# Mutational Analysis of a Nanobody against Chorismate Mutase

## Sequences and binding site

The target is chorismate mutase from Streptomycetaceae, possibly one domain of a longer protein. The enzyme converts chorismate to prephenate. Its sequence is: MTAVTDTDITARYEHIAELDRSIIGLVRERSRALGDLGPLRRAAGLSQGDLARENEMLLRYHSAFGQRGTALGLLLLELARTTPSAR

The binder is a nanobody of 119 residues. The starting design is: QVQLVESGGGLVQAGGSLRLSCAASGSIFSRSALGWYRQAPGKQRELVAAIYVVNVTKYADSVKGRFTISRDNAKNTVYLQMNSLKPGDTAVYYCNLQDVSLGEYREYWGQGTQVTVSS

Here is the predicted structure of the unmutated complex.
């Protein structure tokens, strides 16, 4: 068995960190996009909560990852409900 | 094209329970999101509970642990079990069905059923 060098392990963790930063950025962009829809939906007279589009989103995550994808989708809905970061 | 008919409302004492039912006509029930909304006098209509096609549920904070939404696709019916009722739960409760699966937003409402919780 050949020893794995610390440099090899560090490089792989740096790649994972890059992926994580990208995921975080996409989640933040998604939350901003949904927040921008709130005023537009109210102006159009649409009901509180877009259950139809949430249903489609949850199905998308479920199709990709099964029940764990559904759990991820629920967390994404929760994150989108957080207080906006800017005024 | 879709009709929603609520039943099960009424007068109940605080601490009591009620079960609301909403029967849907038409073929889109099994692919749609279902919700229960309520509106008290002078208040805005608010989402109480929702159930999605993958049987995931969402609740307003004020009803978590007391209310349970469920669906029966074979009967085209969605239910709201309401336990430990409080006077603040007094409202007209509305069944709601939402669908966007064909790129067109469709939303249907029932007529509403009165729930009154006396102290």
């Amino acid at each position: 068995m050949t020893a794995v060098t610390d440099t090899d392990i560090t490089a792989r963790y740096e790649h994972i960190a890059e992926l994580d930063r990208s995921i975080i950025g996409l989640v933040r962009e998604r939350s901003r996009a949904l927040g921008d829809l709130g005023p537009l939906r109210r102006a159009a007279g649409l009901s509180q909560g877009d259950l139809a589009r949430e249903n489609e989103m949850l199905l998308r995550y479920h199709s990709a990852f099964g029940q764990r994808g559904t759990a991820l989708g629920l967390l994404l809905l929760e994150l989108a409900r957080t207080t906006p970061s800017a005024r | 094209q879709v009709q929603l008919v609520e039943s099960g409302g009424g007068l109940v004492q605080a601490g009591g329970s009620l079960r609301l039912s909403c029967a849907a006509s038409g073929s889109i029930f099994s692919r749609s999101a279902l919700g229960w909304y309520r509106q008290a006098p002078g208040k805005q209509r608010e989402l109480v509970a929702a159930i999605y096609v993958v049987n995931v549920t969402k609740y307003a904070d004020s009803v978590k642990g007391r209310f349970t939404i469920s669906r029966d696709n074979a009967k085209n019916t969605v239910y709201l079990q309401m336990n430990s009722l409080k006077p603040g739960d007094t409202a007209v409760y509305y069944c709601n069905l939402q669908d966007v699966s064909l790129g067109e937003y469709r939303e249907y409402w029932g007529q509403g059923t009165q729930v009154t919780v006396s102290s």

Numbering is sequential along each chain, not an antibody scheme. Structures and outcomes alike are computed: a score derived from a predicted complex, not an assay, decides whether a mutant counts as better or worse.

The site on the target is largely helical. A loop, S47 to D50, leads into a helix carrying L51, A52, E54, N55, E56, L58, L59 and H62, and further helical residues, T70, L74, L77, E78 and R81, lie alongside. It therefore offers greasy side chains, several acids and exposed loop backbone.

In the starting model, binder residues A33, L47, A50 and Y52 pack on target L51. Y52 also hydrogen-bonds to E54, and K58 forms a salt bridge with the same acid. V53, V54 and V56 continue along the helices, while Q98, V100, Y105 and E107 of CDR3 cover the stretch from S47 to E56.

## V53T with D99L

The V53T/D99L double mutant is predicted to bind better than the starting design, and it becomes the parent. In CDR2, V53 packs on target N55 and L59 and makes a backbone hydrogen bond to N55. T53 keeps that bond and adds one from its side chain, though it no longer reaches L59. A polar side chain plausibly suits the amide of N55. Residue 99, in CDR3, only grazes A52 before and after, and the pair does not show what D99L contributes.

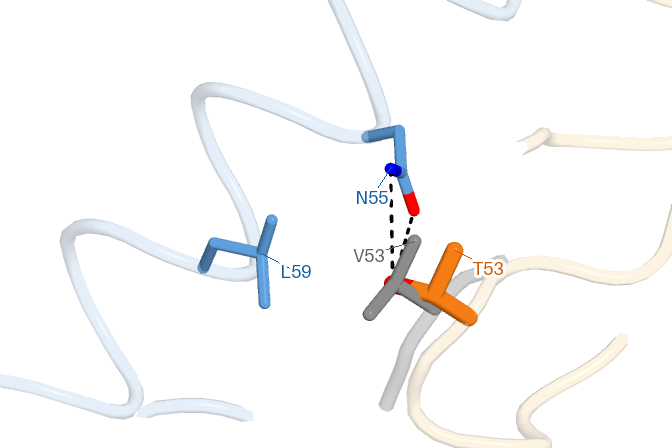
Close-up of V53T, with the old side chain in gray, the new one in orange and target residues N55 and L59 in blue. Dashes in these pictures mark polar contacts in a single prediction; the description keeps to bonds found in a majority of the models.

## R106Y

The predicted grip of the R106Y mutant on the target neither tightens nor loosens, so the parent stands. R106 lies in CDR3 but has no steady contact with the target, and neither does Y106. Exchanging a charged side chain for an aromatic one probably matters little where neither meets the partner.

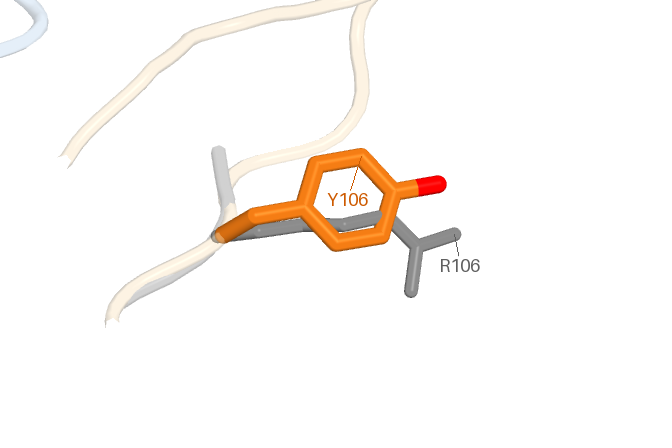
Close-up of R106Y, with no target residue near enough to be drawn.

## V100K

V100K is predicted to favor complex formation, and the mutation is carried forward. V100, in CDR3, rests against target E56, an acid to which valine can offer only surface contact. K100 forms a salt bridge with it, and the neighboring Y105 now packs on E56 and hydrogen-bonds to it as well. Opposite charge is the likely reason for the gain.

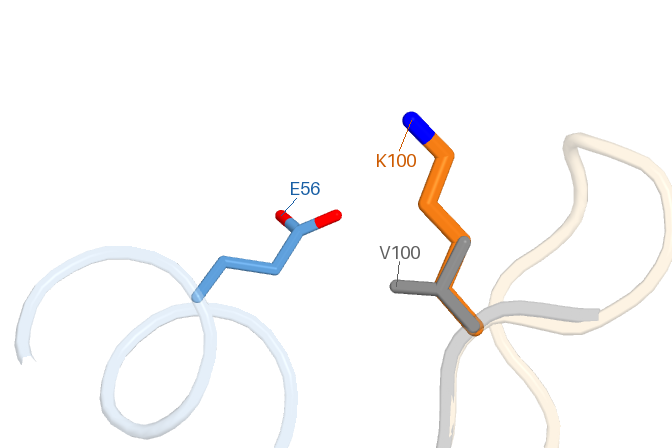
Close-up of V100K, showing target residue E56.

## L99I

L99I is, by prediction, a neutral change, and the parent keeps L99. Both side chains make only marginal contact with target A52. Packing of Y37 on Q48 and of W109 on S47 disappears from the model, without visible cost. Leucine and isoleucine are alike in size and greasiness, which may be why the swap passes unnoticed.

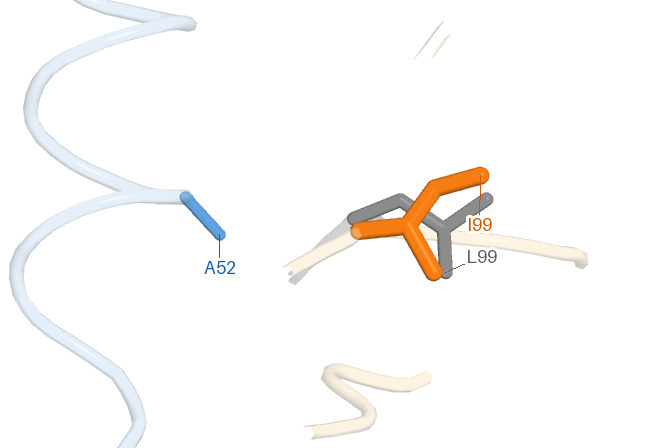
Close-up of L99I, showing target residue A52.

## G35L

The G35L mutant is predicted to bind far more weakly than the parent, and the mutation is dropped. G35, in CDR1, sits at the edge of contact with target L51. With L35 the model no longer places the nanobody reliably on the site, so there are no new contacts to interpret. The likely problem is bulk: glycine has no side chain, and leucine needs room that may not exist here.

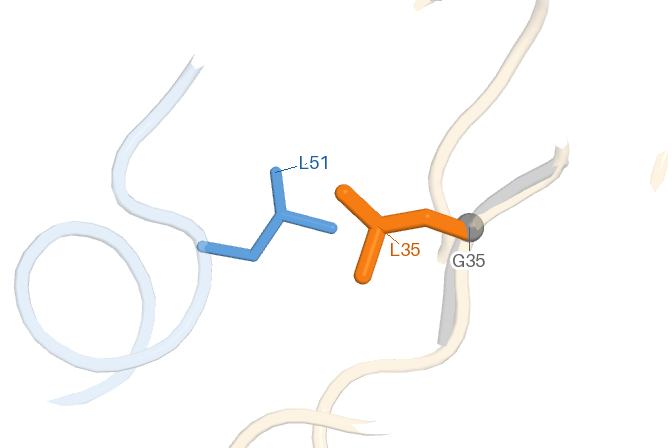
Close-up of G35L, the mutant laid onto the pose of the earlier design, showing target residue L51.

## V54L

The modelled grip of the V54L mutant on the target tightens, and L54 joins the parent. In the parent, V54 of CDR2 packs on target T70. The longer L54 packs instead on L58, L59 and H62. The gain probably reflects greater hydrophobic contact with the two leucines.

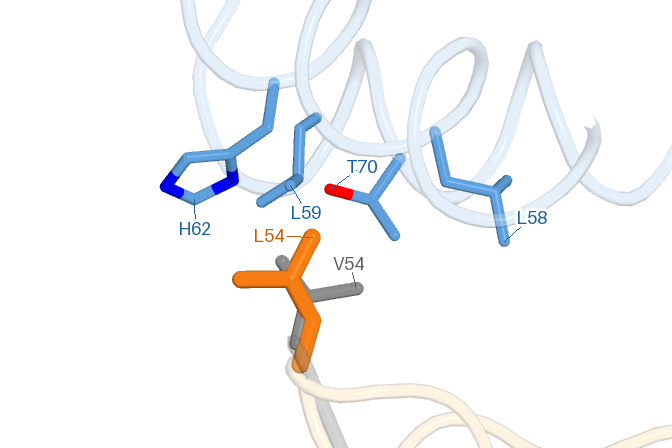
Close-up of V54L, showing target residues L58, L59, H62 and T70.

## T53V

T53V is predicted to disfavor complex formation, and T53 is retained. This mutation restores the original valine in the improved background, and so tests position 53 alone. V53 keeps the backbone hydrogen bond to target N55 and still packs on it, but the side-chain hydrogen bond is gone, since valine cannot make one. That loss is the simplest explanation, and it supports a share for V53T in the earlier gain.

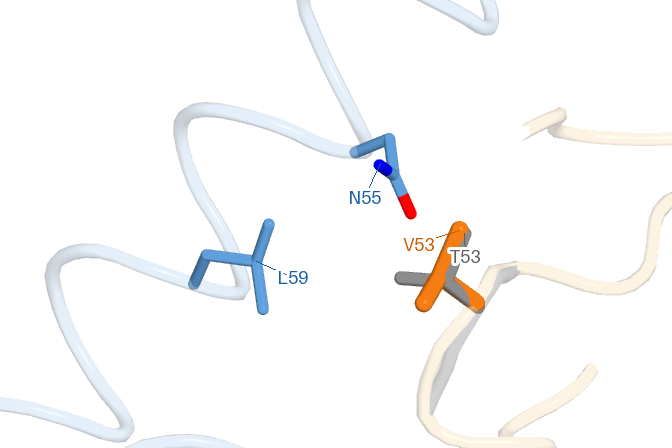
Close-up of T53V, showing target residues N55 and L59.

## Y52S

Y52S is a setback in the predictions, and the parent keeps its tyrosine. Y52, in CDR2, packs on target L51, E54, N55 and L58 and hydrogen-bonds to E54. S52 merely brushes N55 and L58. Further out, the salt bridges from D61 to R81 and from K64 to E78 are also lost. Serine is probably too small to replace the broad aromatic surface.

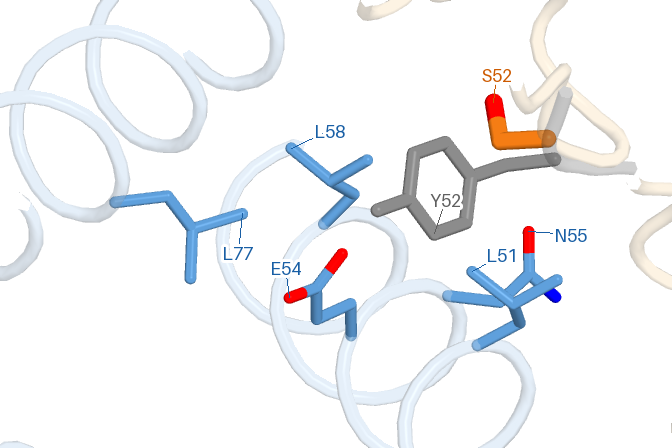
Close-up of Y52S, showing target residues L51, E54, N55, L58 and L77.

## L99I, in the V54L background

Tried again now that L54 is in place, L99I leaves predicted binding unchanged relative to the parent, which is kept. I99, like L99, has only slight contact with target A52, and no other contact changes. The repeat suggests that this position is indifferent to the shape of a greasy side chain.

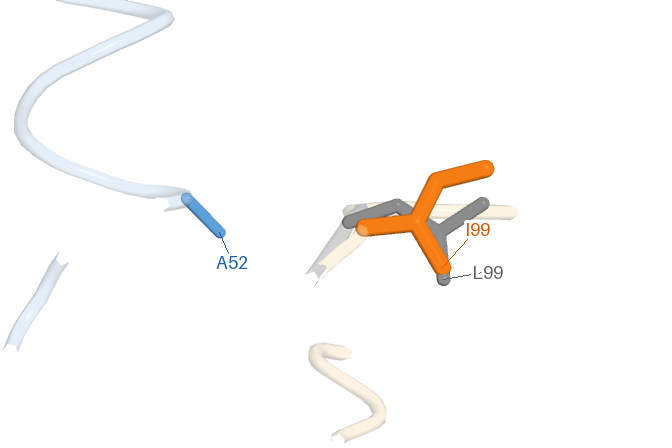
Close-up of L99I in the later parent, showing target residue A52.

## Y52S with T53M

The predicted grip of the Y52S/T53M mutant loosens severely, and neither mutation is kept. S52 again gives up the packing and the hydrogen bond to target E54. M53 retains the backbone hydrogen bond to N55 and reaches L59, but loses the side-chain hydrogen bond. The fall is larger than for Y52S alone, so T53M probably adds harm: greasy contact with L59 does not appear to make up for lost polarity.

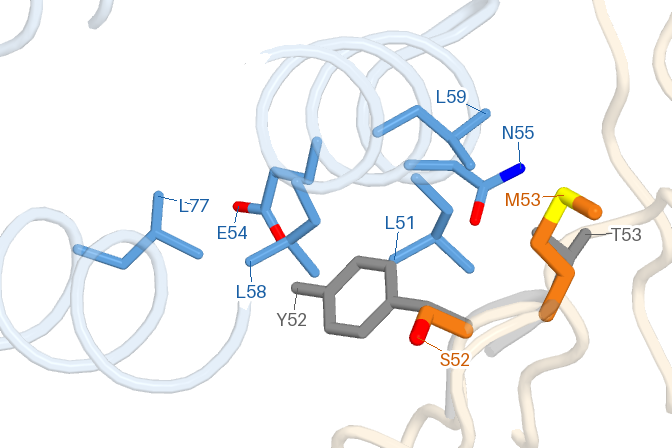
Close-up of Y52S with T53M, showing target residues L51, E54, N55, L58, L59 and L77.

## V56G with Y105D

The V56G/Y105D pair is expected to leave complex formation unaffected, and the parent remains. G56 loses most of the packing that V56 makes on target T70 and L74, while Y52 picks up contact with L74 and L77. D105 exchanges the tyrosine's contacts with A52 and E56 for a salt bridge with R53. K100, however, loses its bridge to E56 and lies near R53, a like charge. Gains and losses may cancel, but the pair cannot show how each mutation fares alone.

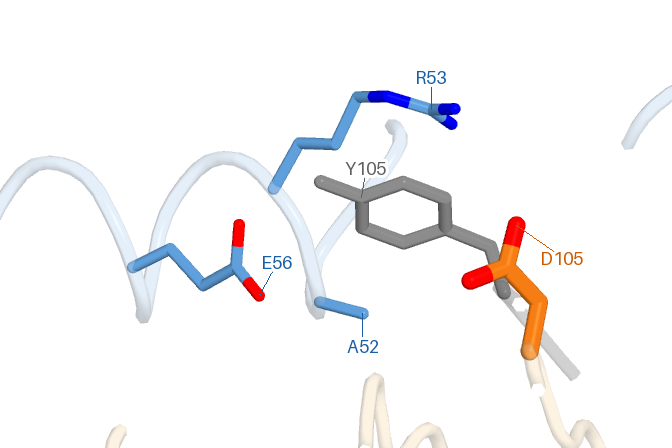
Close-up of Y105D, showing target residues A52, R53 and E56.

## L54V with L99D

L54V with L99D amounts to a predicted setback, and both leucines stay. V54 returns to target T70 and gives up L58, L59 and H62, the reverse of the exchange seen with V54L. D99 still only skims A52. The shorter side chain at 54 is a plausible cause, but the share of L99D remains open.

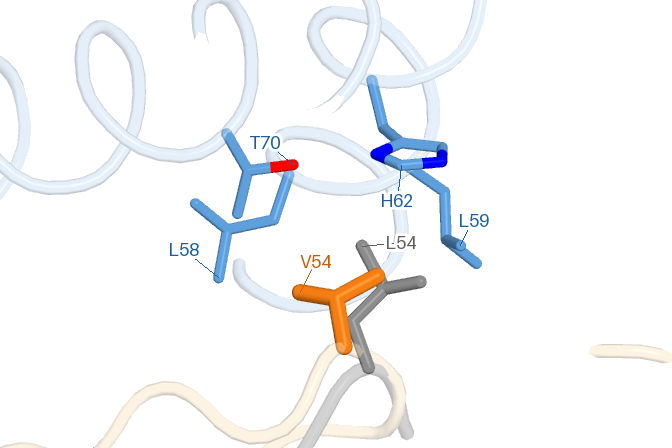
Close-up of L54V, showing target residues L58, L59, H62 and T70.

## L34N with Y52S

The L34N/Y52S mutant is predicted to bind far more weakly than the parent, which is unchanged. S52 loses the tyrosine's contacts as before. Residue 34, in CDR1, hardly meets target L51 as either leucine or asparagine. The drop exceeds that of Y52S alone, which points to a cost from L34N, but the direct contacts do not explain it.

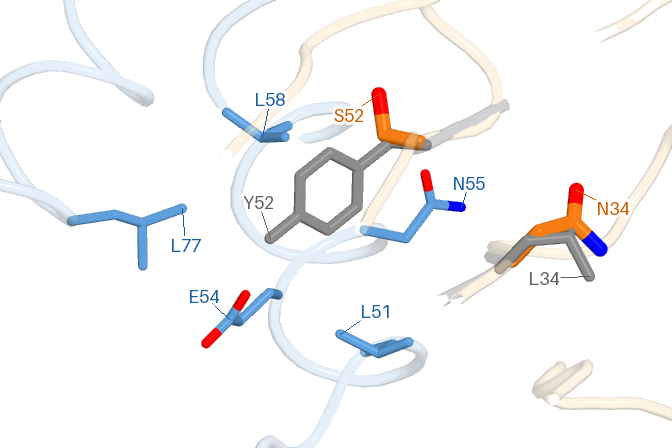
Close-up of Y52S with L34N, showing target residues L51, E54, N55, L58 and L77.

## A50Y with Y52S

The modelled grip of the A50Y/Y52S mutant loosens greatly, and the parent is kept. Y50 gains packing on target E54 and a hydrogen bond to the backbone of N55, yet this does not rescue the loss of Y52. Hydrogen bonds from Y37 to the backbone of Q48 and from E107 to S47 also vanish. The result is worse than Y52S alone, perhaps because a large ring crowds a place that alanine fills neatly.

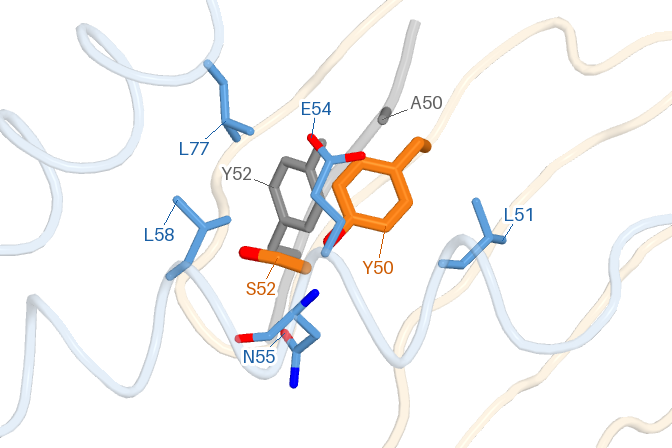
Close-up of Y52S with A50Y, showing target residues L51, E54, N55, L58 and L77.

## Y105W

Y105W is predicted neither to favor nor to disfavor complex formation, and Y105 stays. W105 keeps the packing on target A52, R53 and E56 but loses the hydrogen bond to E56, and the salt bridge from K100 to E56 is absent too. The retained aromatic surface may offset these polar losses.

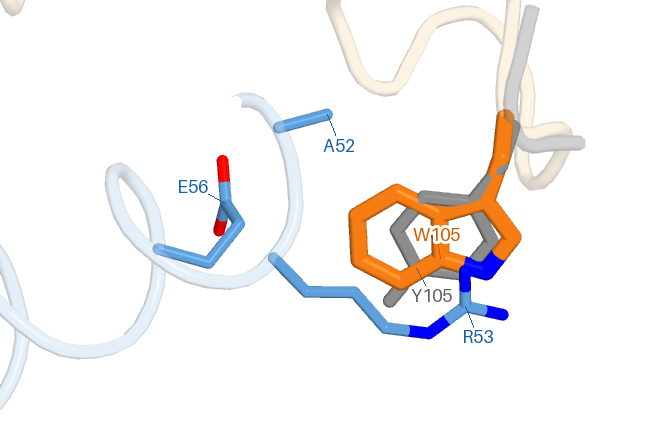
Close-up of Y105W, showing target residues A52, R53 and E56.

## T53Q with Q98L

T53Q with Q98L is a severe setback by prediction, and neither is adopted. Q53 preserves both hydrogen bonds to target N55 but packs on L59 instead. L98, in CDR3, loses the hydrogen bonds that Q98 makes to the backbone of L51 and A52, keeping only packing on A52. Leucine cannot satisfy polar backbone, which makes Q98L a credible source of the damage, though the pair does not isolate it.

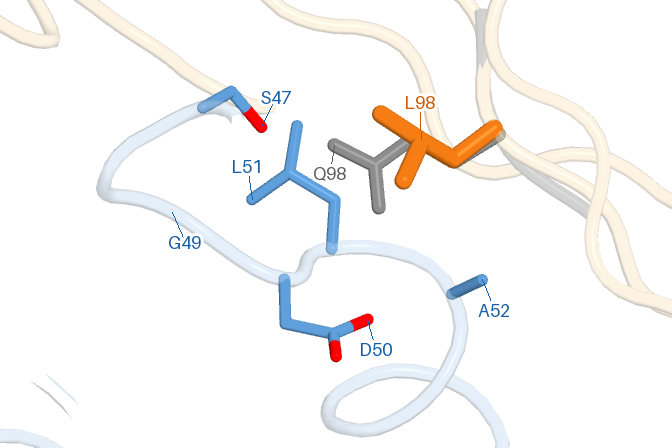
Close-up of Q98L, showing target residues S47, G49, D50, L51 and A52.

## L34Y

The L34Y mutant is predicted to bind less well than the parent, which keeps L34. Y34 touches target L51 as slightly as leucine does. Elsewhere R31 gains a salt bridge with E56, while K100 loses its own, and packing of T53 on N55 and L54 on L58 disappears. Tyrosine's extra size may disturb the surrounding loops, but the contacts at 34 itself give no direct reason.

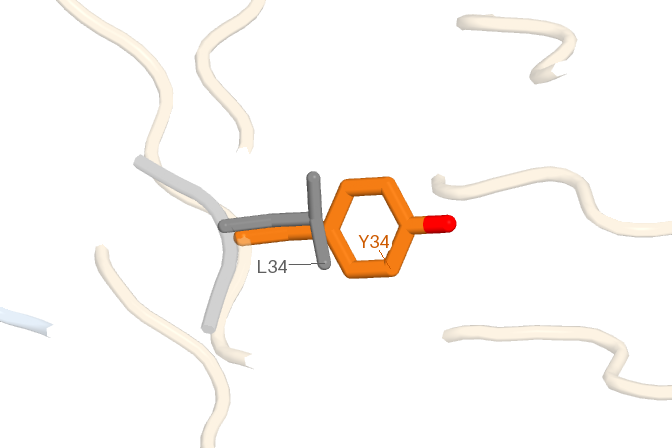
Close-up of L34Y, with no target residue near enough to be drawn.

## The final design

The overall best is the parent that carries V53T, D99L, V100K and V54L. It is predicted to be far better than the starting design, with moderate confidence in its modelled interface. Its sequence is: QVQLVESGGGLVQAGGSLRLSCAASGSIFSRSALGWYRQAPGKQRELVAAIYTLNVTKYADSVKGRFTISRDNAKNTVYLQMNSLKPGDTAVYYCNLQLKSLGEYREYWGQGTQVTVSS

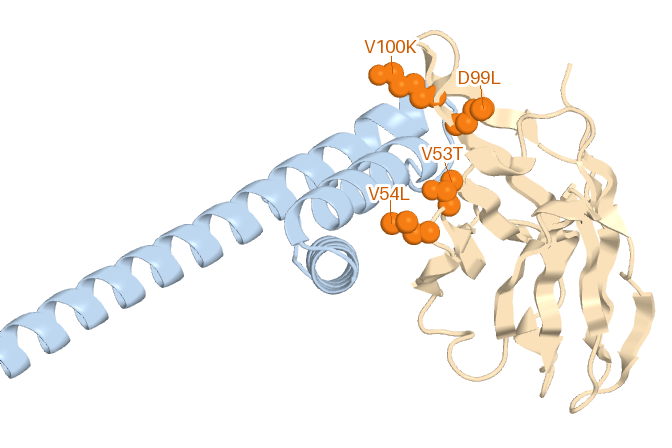
The whole final complex, with the target in pale blue, the binder in pale orange and the side chains that differ from the start as orange spheres.

## What this target wants from a binder

The predictions favor a CDR2 that lies along the target's helices. Position 52 needs a large aromatic side chain able to reach L51, E54, N55 and L58; serine is worse alone and in every pair tried. Position 53 favors a small polar residue that hydrogen-bonds to N55, and valine is weaker there. Position 54 favors leucine, whose length serves L58, L59 and H62.

In CDR3, a positive charge at 100 suits E56. Q98 appears valuable for its hydrogen bonds to the backbone of L51 and A52, although its replacement was tested only alongside T53Q. Position 105 accepts tyrosine or tryptophan; aspartate was tolerated only in company with V56G. Positions 99 and 106 look permissive, with the effect of a charge at 99 unresolved.

Bulk is best avoided at G35 and probably at A50, and L34 is best left alone. K58, facing E54, and E107, facing S47, were never varied, but their modelled contacts give reason to preserve them.